The starting design is an antibody Fv set against Gp90, with VH mostly on an acidic loop and nearby strands, and VL at the end of a helix.

Gp90 sequence: MRKIEQQMNAALANSKNWQSGNTSVHFNEENNTSIVRLHGNKIAVLGEDFLEIFDGGWQTTTTKSRLNAIINRFCNGVTDGVFQKNYEWFVRDNNVTKEFTNGYIFA

Starting design: VH: QVQLVQSGAEVKKPGASVKVSCKASGYTFEDSVIHWVRQAPGQGLEWMGRIIAENGVTKYAPRLQDRVTMTRDTSTSTVYMELSSLRSEDTAVYYCARIGIKHVSYWGQGTTVTVSS VL: DVVMTQSPLSLPVTLGQPASISCKSSQSLLDLSGYNYLNWFQQRPGQSPRRLIYEASNRASGVPDRFSGSGSGTDFTLKISRVEAEDVGVYYCMQTLFSPYTFGQGTRLEIK

Predicted starting complex, target first:
Amino acid sequence: MRKIEQQMNAALANSKNWQSGNTSVHFNEENNTSIVRLHGNKIAVLGEDFLEIFDGGWQTTTTKSRLNAIINRFCNGVTDGVFQKNYEWFVRDNNVTKEFTNGYIFA
Amino acid sequence: QVQLVQSGAEVKKPGASVKVSCKASGYTFEDSVIHWVRQAPGQGLEWMGRIIAENGVTKYAPRLQDRVTMTRDTSTSTVYMELSSLRSEDTAVYYCARIGIKHVSYWGQGTTVTVSS
Amino acid sequence: DVVMTQSPLSLPVTLGQPASISCKSSQSLLDLSGYNYLNWFQQRPGQSPRRLIYEASNRASGVPDRFSGSGSGTDFTLKISRVEAEDVGVYYCMQTLFSPYTFGQGTRLEIK
Repeated sequence: MRKIEQQMNAALANSKNWQSGNTSVHFNEENNTSIVRLHGNKIAVLGEDFLEIFDGGWQTTTTKSRLNAIINRFCNGVTDGVFQKNYEWFVRDNNVTKEFTNGYIFA
Repeated sequence: QVQLVQSGAEVKKPGASVKVSCKASGYTFEDSVIHWVRQAPGQGLEWMGRIIAENGVTKYAPRLQDRVTMTRDTSTSTVYMELSSLRSEDTAVYYCARIGIKHVSYWGQGTTVTVSS
Repeated sequence: DVVMTQSPLSLPVTLGQPASISCKSSQSLLDLSGYNYLNWFQQRPGQSPRRLIYEASNRASGVPDRFSGSGSGTDFTLKISRVEAEDVGVYYCMQTLFSPYTFGQGTRLEIK
């Protein structure tokens, strides 16, 4: 796991605001959710019960790496993830493969 | 303050169905995932499944997936758990809960379901 | 399904003495980020369960510091450093890494 992703996950786990380079975490105390942004674009919302994911308008290797770091930390990295096959993004959830959609919720 | 309030006790005969409600308050209902856990008399806890409040997507324990259905009504902030083809071994207290993927948990007060001939 | 095995199942304890409960998992609960998806719950008589410990070793909000969790992978322990009367109840470990989520059988703590 990349150093920036370790720091991102620490901020998410501790419900803290954080920013480094192209990545930021903003915690909203009103609803206890954190928003992760990459290059200013929302890629994840982490609530107390769920993780919601987005491609941020771009399906890049960096976006996929950030999303998988979050999934590995807060979901089940053995059975869950985002991957690419034939230039298309997919979600794996409890070993079930689905096409990627913005707003997909792991719970 | 977060509350989960469940419907009252039920007595059913074998072969019937039961539907238990769980009304949420004190937070944005769509932000929650509601789990159902049951506890037979004098026994431990069994996870039954969960429903994502925002989109209604469910995941069920494999032992129960043929008999359990979970739904929600966002307009009333309520989730429902229905268990069909009831047997005496389904006698239990049924809990709804927000268990969370972070460090919080909130539990309903429990609903006693008794299945007897 | 991941089998969670608790011991002992019955734990009589003298007030003020320590208590220790073991939980063993049939599969490792350590995720790729190095965190254990193991929770401890307390159920007092007549009450709904409440979470005491998350991620194997972190106390939930409002839980007294006499409760501590330890362990990793497949072997976990809940300790109560000095048992108080209010600690009577049943304690469950629960794994949340694999679907379906599964609980241990429970350990009934009683004051003798």

All structures and binding outcomes here are computed, not measured. Numbering runs sequentially along each chain; antibody residues are marked VH or VL, and unmarked residues belong to Gp90.

CDR-H3 meets Glu48 and Asp49, CDR-H2 covers Ile105 and Ala107, and CDR-L1 gathers around Arg73. Each candidate is compared with its parent, the best design so far.

VH Val33 rests against Asp49 and Ala107 and hydrogen-bonds to Asp49 through its backbone. What does V33Q do?

Result: Predicted binding is far weaker, with no reliable pose. The longer, polar glutamine may not fit valine's space.

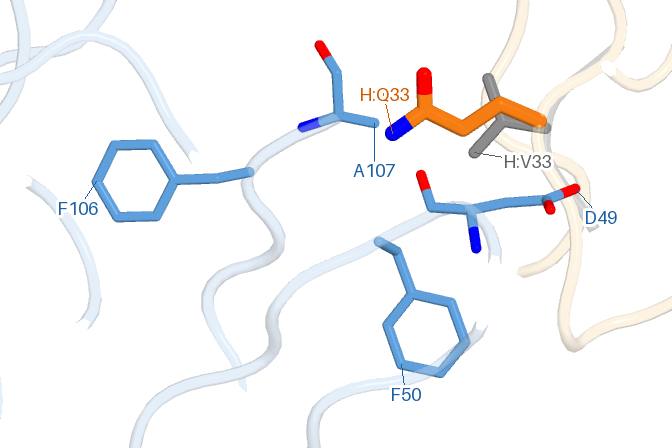
VH V33Q overlaid on the parent's pose near Asp49 and Ala107, with the old side chain gray, the new orange and Gp90 residues blue. These views use one predicted model apiece and draw its polar contacts as dashes; the text goes by what most predictions agree on, which may be fewer bonds.

How does proline, VH V33P, fare at that same contact with Asp49 and Ala107?

Result: It ranks far lower, and its placement is uncertain. Proline lacks an amide hydrogen and constrains the chain, which could disrupt the backbone bond.

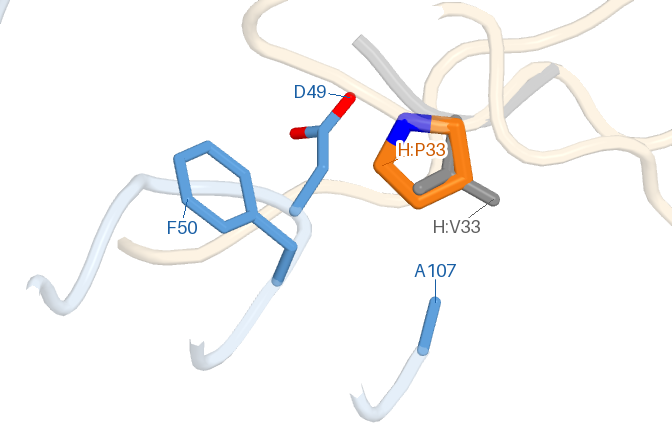
VH V33P overlaid on the parent's pose, with Asp49, Phe50 and Ala107.

VL Glu55 forms a salt bridge with Arg73. What follows from E55D?

Result: Computed binding drops sharply, leaving no dependable complex. Aspartate keeps the charge but is one carbon shorter, so reach probably matters.

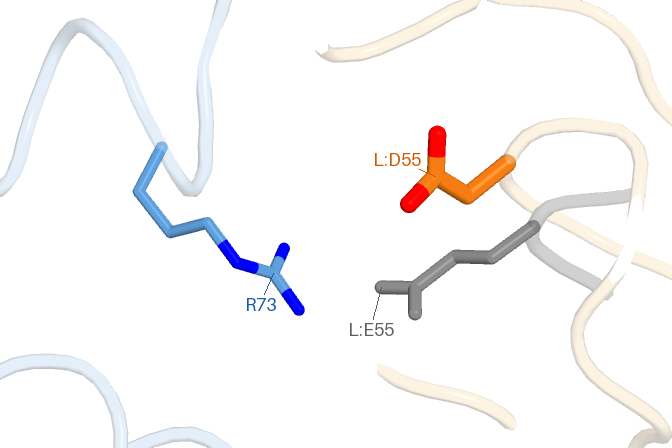
VL E55D beside Arg73.

VH Lys102 hydrogen-bonds to Ser15 and the Leu12 backbone, lies along Leu46 and Glu48, and pairs backbones with Glu48. What happens with K102T?

Result: By the model, this candidate is much less likely to bind, and its pose is unresolved. Threonine is probably too short to reach Leu12 and Ser15.

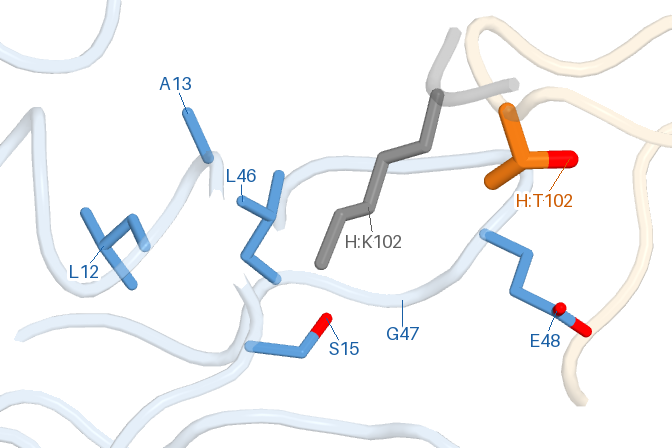
VH K102T overlaid on the parent's pose, with Leu12, Ser15, Leu46 and Glu48.

What if VH Val33, against Asp49 and Ala107, takes another hydrophobic side chain through V33L?

Result: Predicted binding is greatly reduced, with no trustworthy pose. Since leucine and glutamine both lose, limited room seems a better explanation than polarity alone.

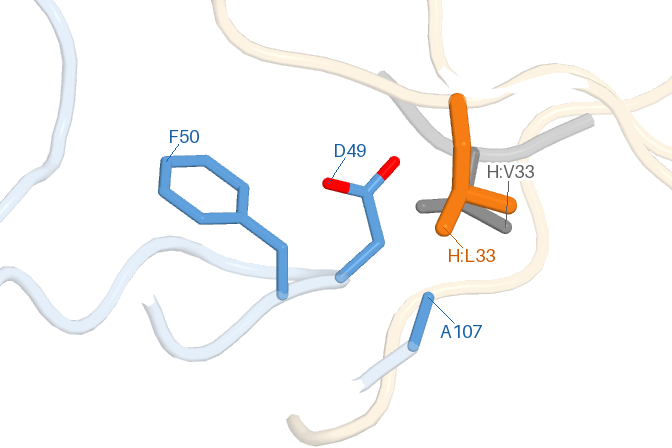
VH V33L with Asp49, Phe50 and Ala107.

VL Leu32 leans on Asn72 and Gly77. How does L32G compare?

Result: It ranks far below the parent and cannot be placed reliably. Glycine removes the packing side chain and may also loosen CDR-L1.

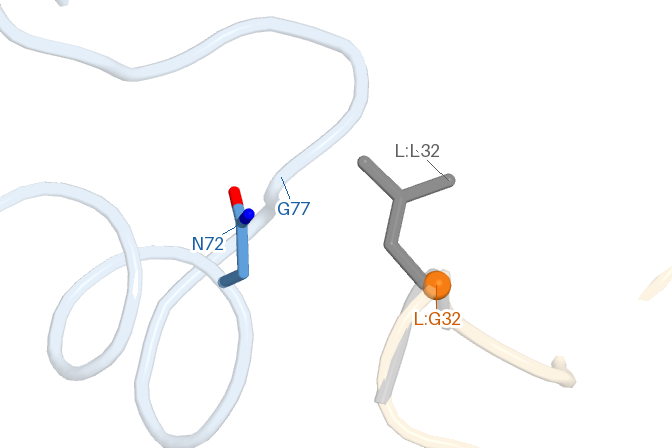
VL L32G with Asn72 and Gly77.

VH Arg98 makes salt bridges to Glu48 and Asp49. What is the effect of R98Y?

Result: Computed binding falls steeply, and no clear pose emerges. Neutral tyrosine presumably leaves these acids without their countercharge.

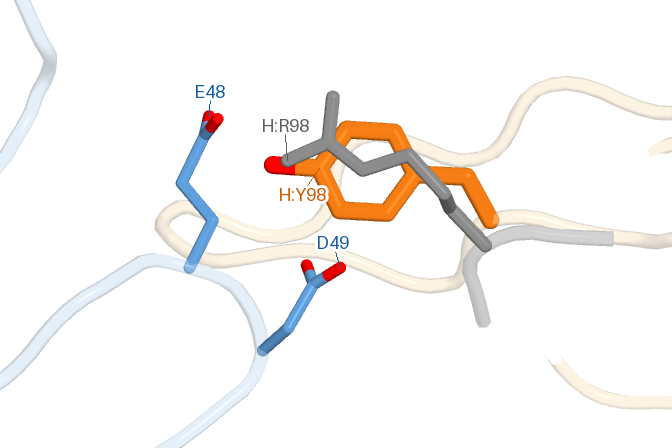
VH R98Y overlaid on the parent's pose, with Glu48 and Asp49.

VH Arg50 hydrogen-bonds to the backbone of Ala107. Where does R50S rank?

Result: Far lower, with the complex left uncertain. Serine can donate a hydrogen bond, but probably not across the distance arginine spans.

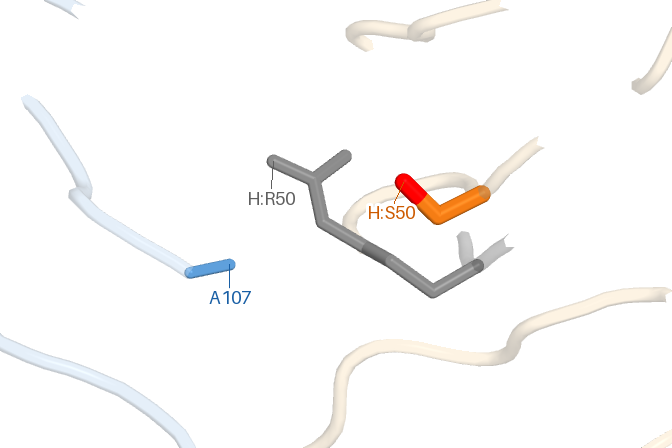
VH R50S beside Ala107.

VL Ser33 sits against Arg73. What comes of placing an acid there with S33D?

Result: Predicted binding is much weaker, without a reliable pose. Despite the nearby positive charge, aspartate may be too large or poorly matched to the helix end's carbonyls.

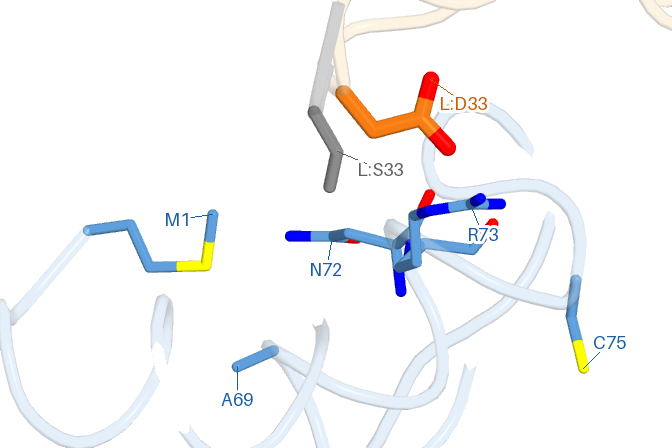
VL S33D with Met1, Ala69, Asn72, Arg73 and Cys75.

Suppose VH Arg98, the partner of Glu48 and Asp49, becomes aliphatic. How does R98I do?

Result: The model finds it far less likely to bind and gives no firm placement. Like tyrosine, isoleucine cannot form salt bridges, suggesting that this site needs positive charge.

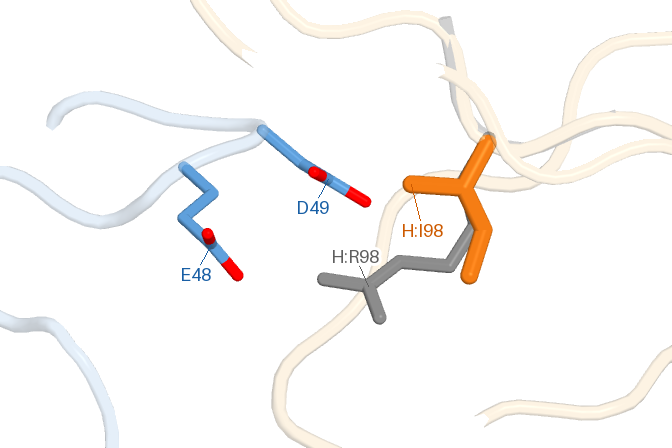
VH R98I overlaid on the parent's pose, with Glu48 and Asp49.

VL Asp31 only grazes Asn72 and Arg73. What does D31N change?

Result: Predicted binding is greatly improved, and this candidate becomes the parent. VL Asn31 hydrogen-bonds to the backbones of Asn72 and Arg73. Its amide can donate to carbonyls that a carboxylate would repel, which likely explains the gain. Elsewhere, VL Leu32 picks up Val78, while VH Ile101 loses Leu46 and VL Tyr37 loses its bond to the Cys75 backbone.

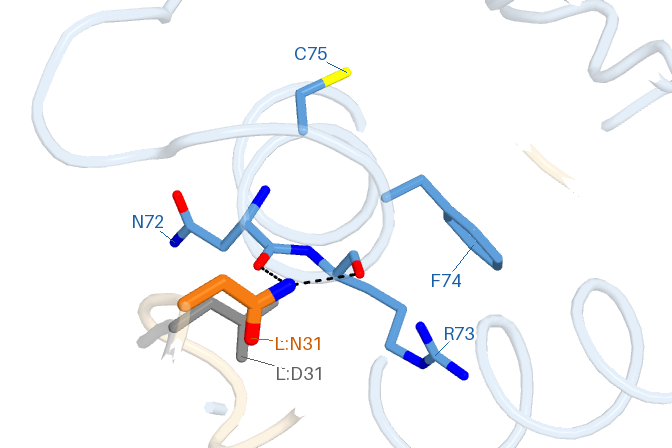
VL D31N with Asn72, Arg73, Phe74 and Cys75.

VH Ile52 covers Ile105 and Ala107. How does its isomer fare in I52L?

Result: Computed binding goes down sharply. Leucine touches the same residues, so the contacts do not explain the loss.

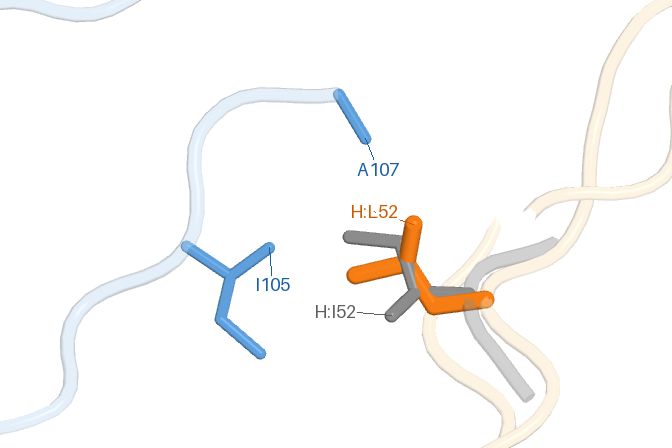
VH I52L with Ile105 and Ala107.

In the current parent, VL Ser33 touches Arg73 and hydrogen-bonds to the Asn72 and Arg73 backbones. What happens with S33N?

Result: The candidate ranks far lower. Asparagine contacts Met1, Asn72 and Arg73 but loses those hydrogen bonds. VH Ile101 also stops packing against Phe74, and VH Lys102 against Glu48. Together with S33D, this suggests a site sized for serine's small hydroxyl.

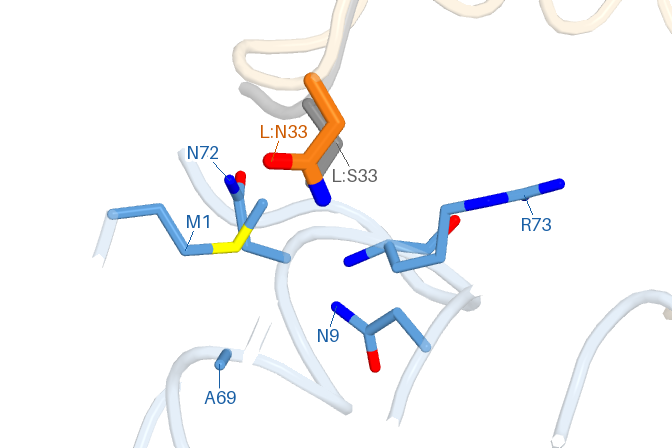
VL S33N with Met1, Asn9, Ala69, Asn72 and Arg73.

VL Leu97 lies against Asn76 and hydrogen-bonds to it through its own backbone. What does L97F do?

Result: Predicted binding is weaker. Phenylalanine keeps both interactions, but VH Ile101 loses Phe74, VL Leu32 loses Val78, and VL Ser33 loses its bond to the Arg73 backbone. The bulkier ring may shift the surrounding interface.

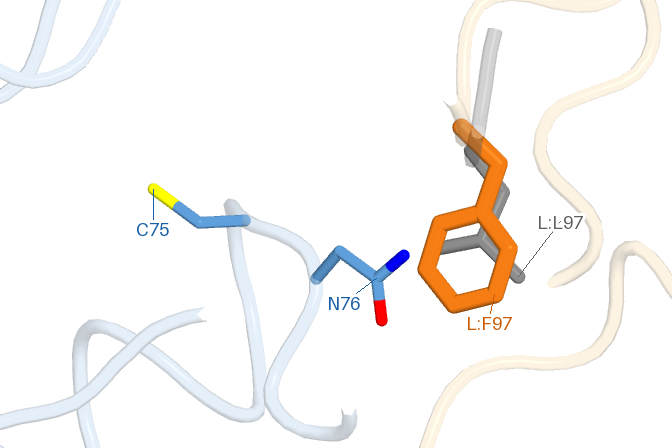
VL L97F with Cys75 and Asn76.

VH Glu54 touches Ile105 and lies close to Gp90's Glu52. How does E54K compare?

Result: Predicted binding is stronger, and the mutation joins VL D31N in the parent. Lysine keeps the Ile105 contact and forms a salt bridge with Glu52, probably turning repulsion into attraction.

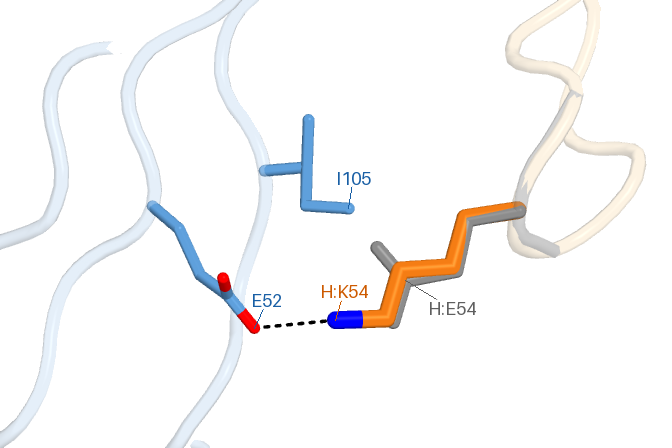
VH E54K with Glu52 and Ile105.

What if VH Ile52, still on Ile105 and Ala107, takes a flexible side chain through I52M?

Result: Computed binding goes down. Methionine keeps both contacts, but VH Arg50 no longer packs against Ala107. With leucine also ranking lower, isoleucine's beta-branched shape may suit this surface best.

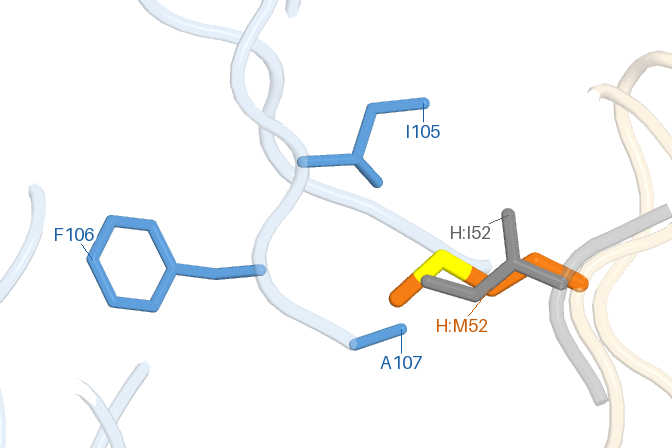
VH I52M with Ile105, Phe106 and Ala107.

The best design overall carries VL D31N and VH E54K. It ranks far above the start, and its interface is predicted with confidence.

Final design: VH: QVQLVQSGAEVKKPGASVKVSCKASGYTFEDSVIHWVRQAPGQGLEWMGRIIAKNGVTKYAPRLQDRVTMTRDTSTSTVYMELSSLRSEDTAVYYCARIGIKHVSYWGQGTTVTVSS VL: DVVMTQSPLSLPVTLGQPASISCKSSQSLLNLSGYNYLNWFQQRPGQSPRRLIYEASNRASGVPDRFSGSGSGTDFTLKISRVEAEDVGVYYCMQTLFSPYTFGQGTRLEIK

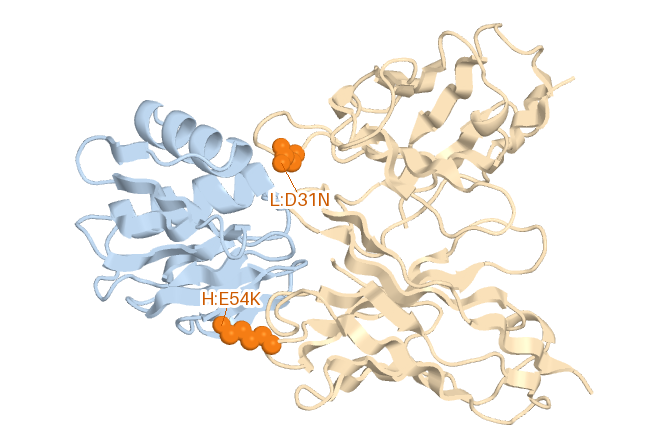
The whole final complex, with Gp90 pale blue, the antibody pale orange, and VL Asn31 and VH Lys54 as orange spheres.

Against Gp90, the predictions favor complementary charges with enough reach: VH Arg98 for Glu48 and Asp49, VH Lys54 for Glu52, and VL Glu55 for Arg73. VH Lys59 also pairs with Asp93, though it is untested. They favor hydrogen-bond donors matched to the distance: compact, neutral VL Asn31 and VL Ser33 at the backbone of Asn72 and Arg73, and long VH Arg50 and VH Lys102 reaching Ala107 and the Leu12 and Ser15 pair, respectively.

For packing, the model prefers valine at VH 33, isoleucine at VH 52, and leucine at VL 32 and VL 97. It disfavors acids beside Glu52 or the helix end, shortened polar side chains, and neutral residues at VH 98. Added bulk at VH 33, VL 33 or VL 97, proline at VH 33 and glycine at VL 32 all rank lower, and even a conservative swap can cost much of the predicted binding.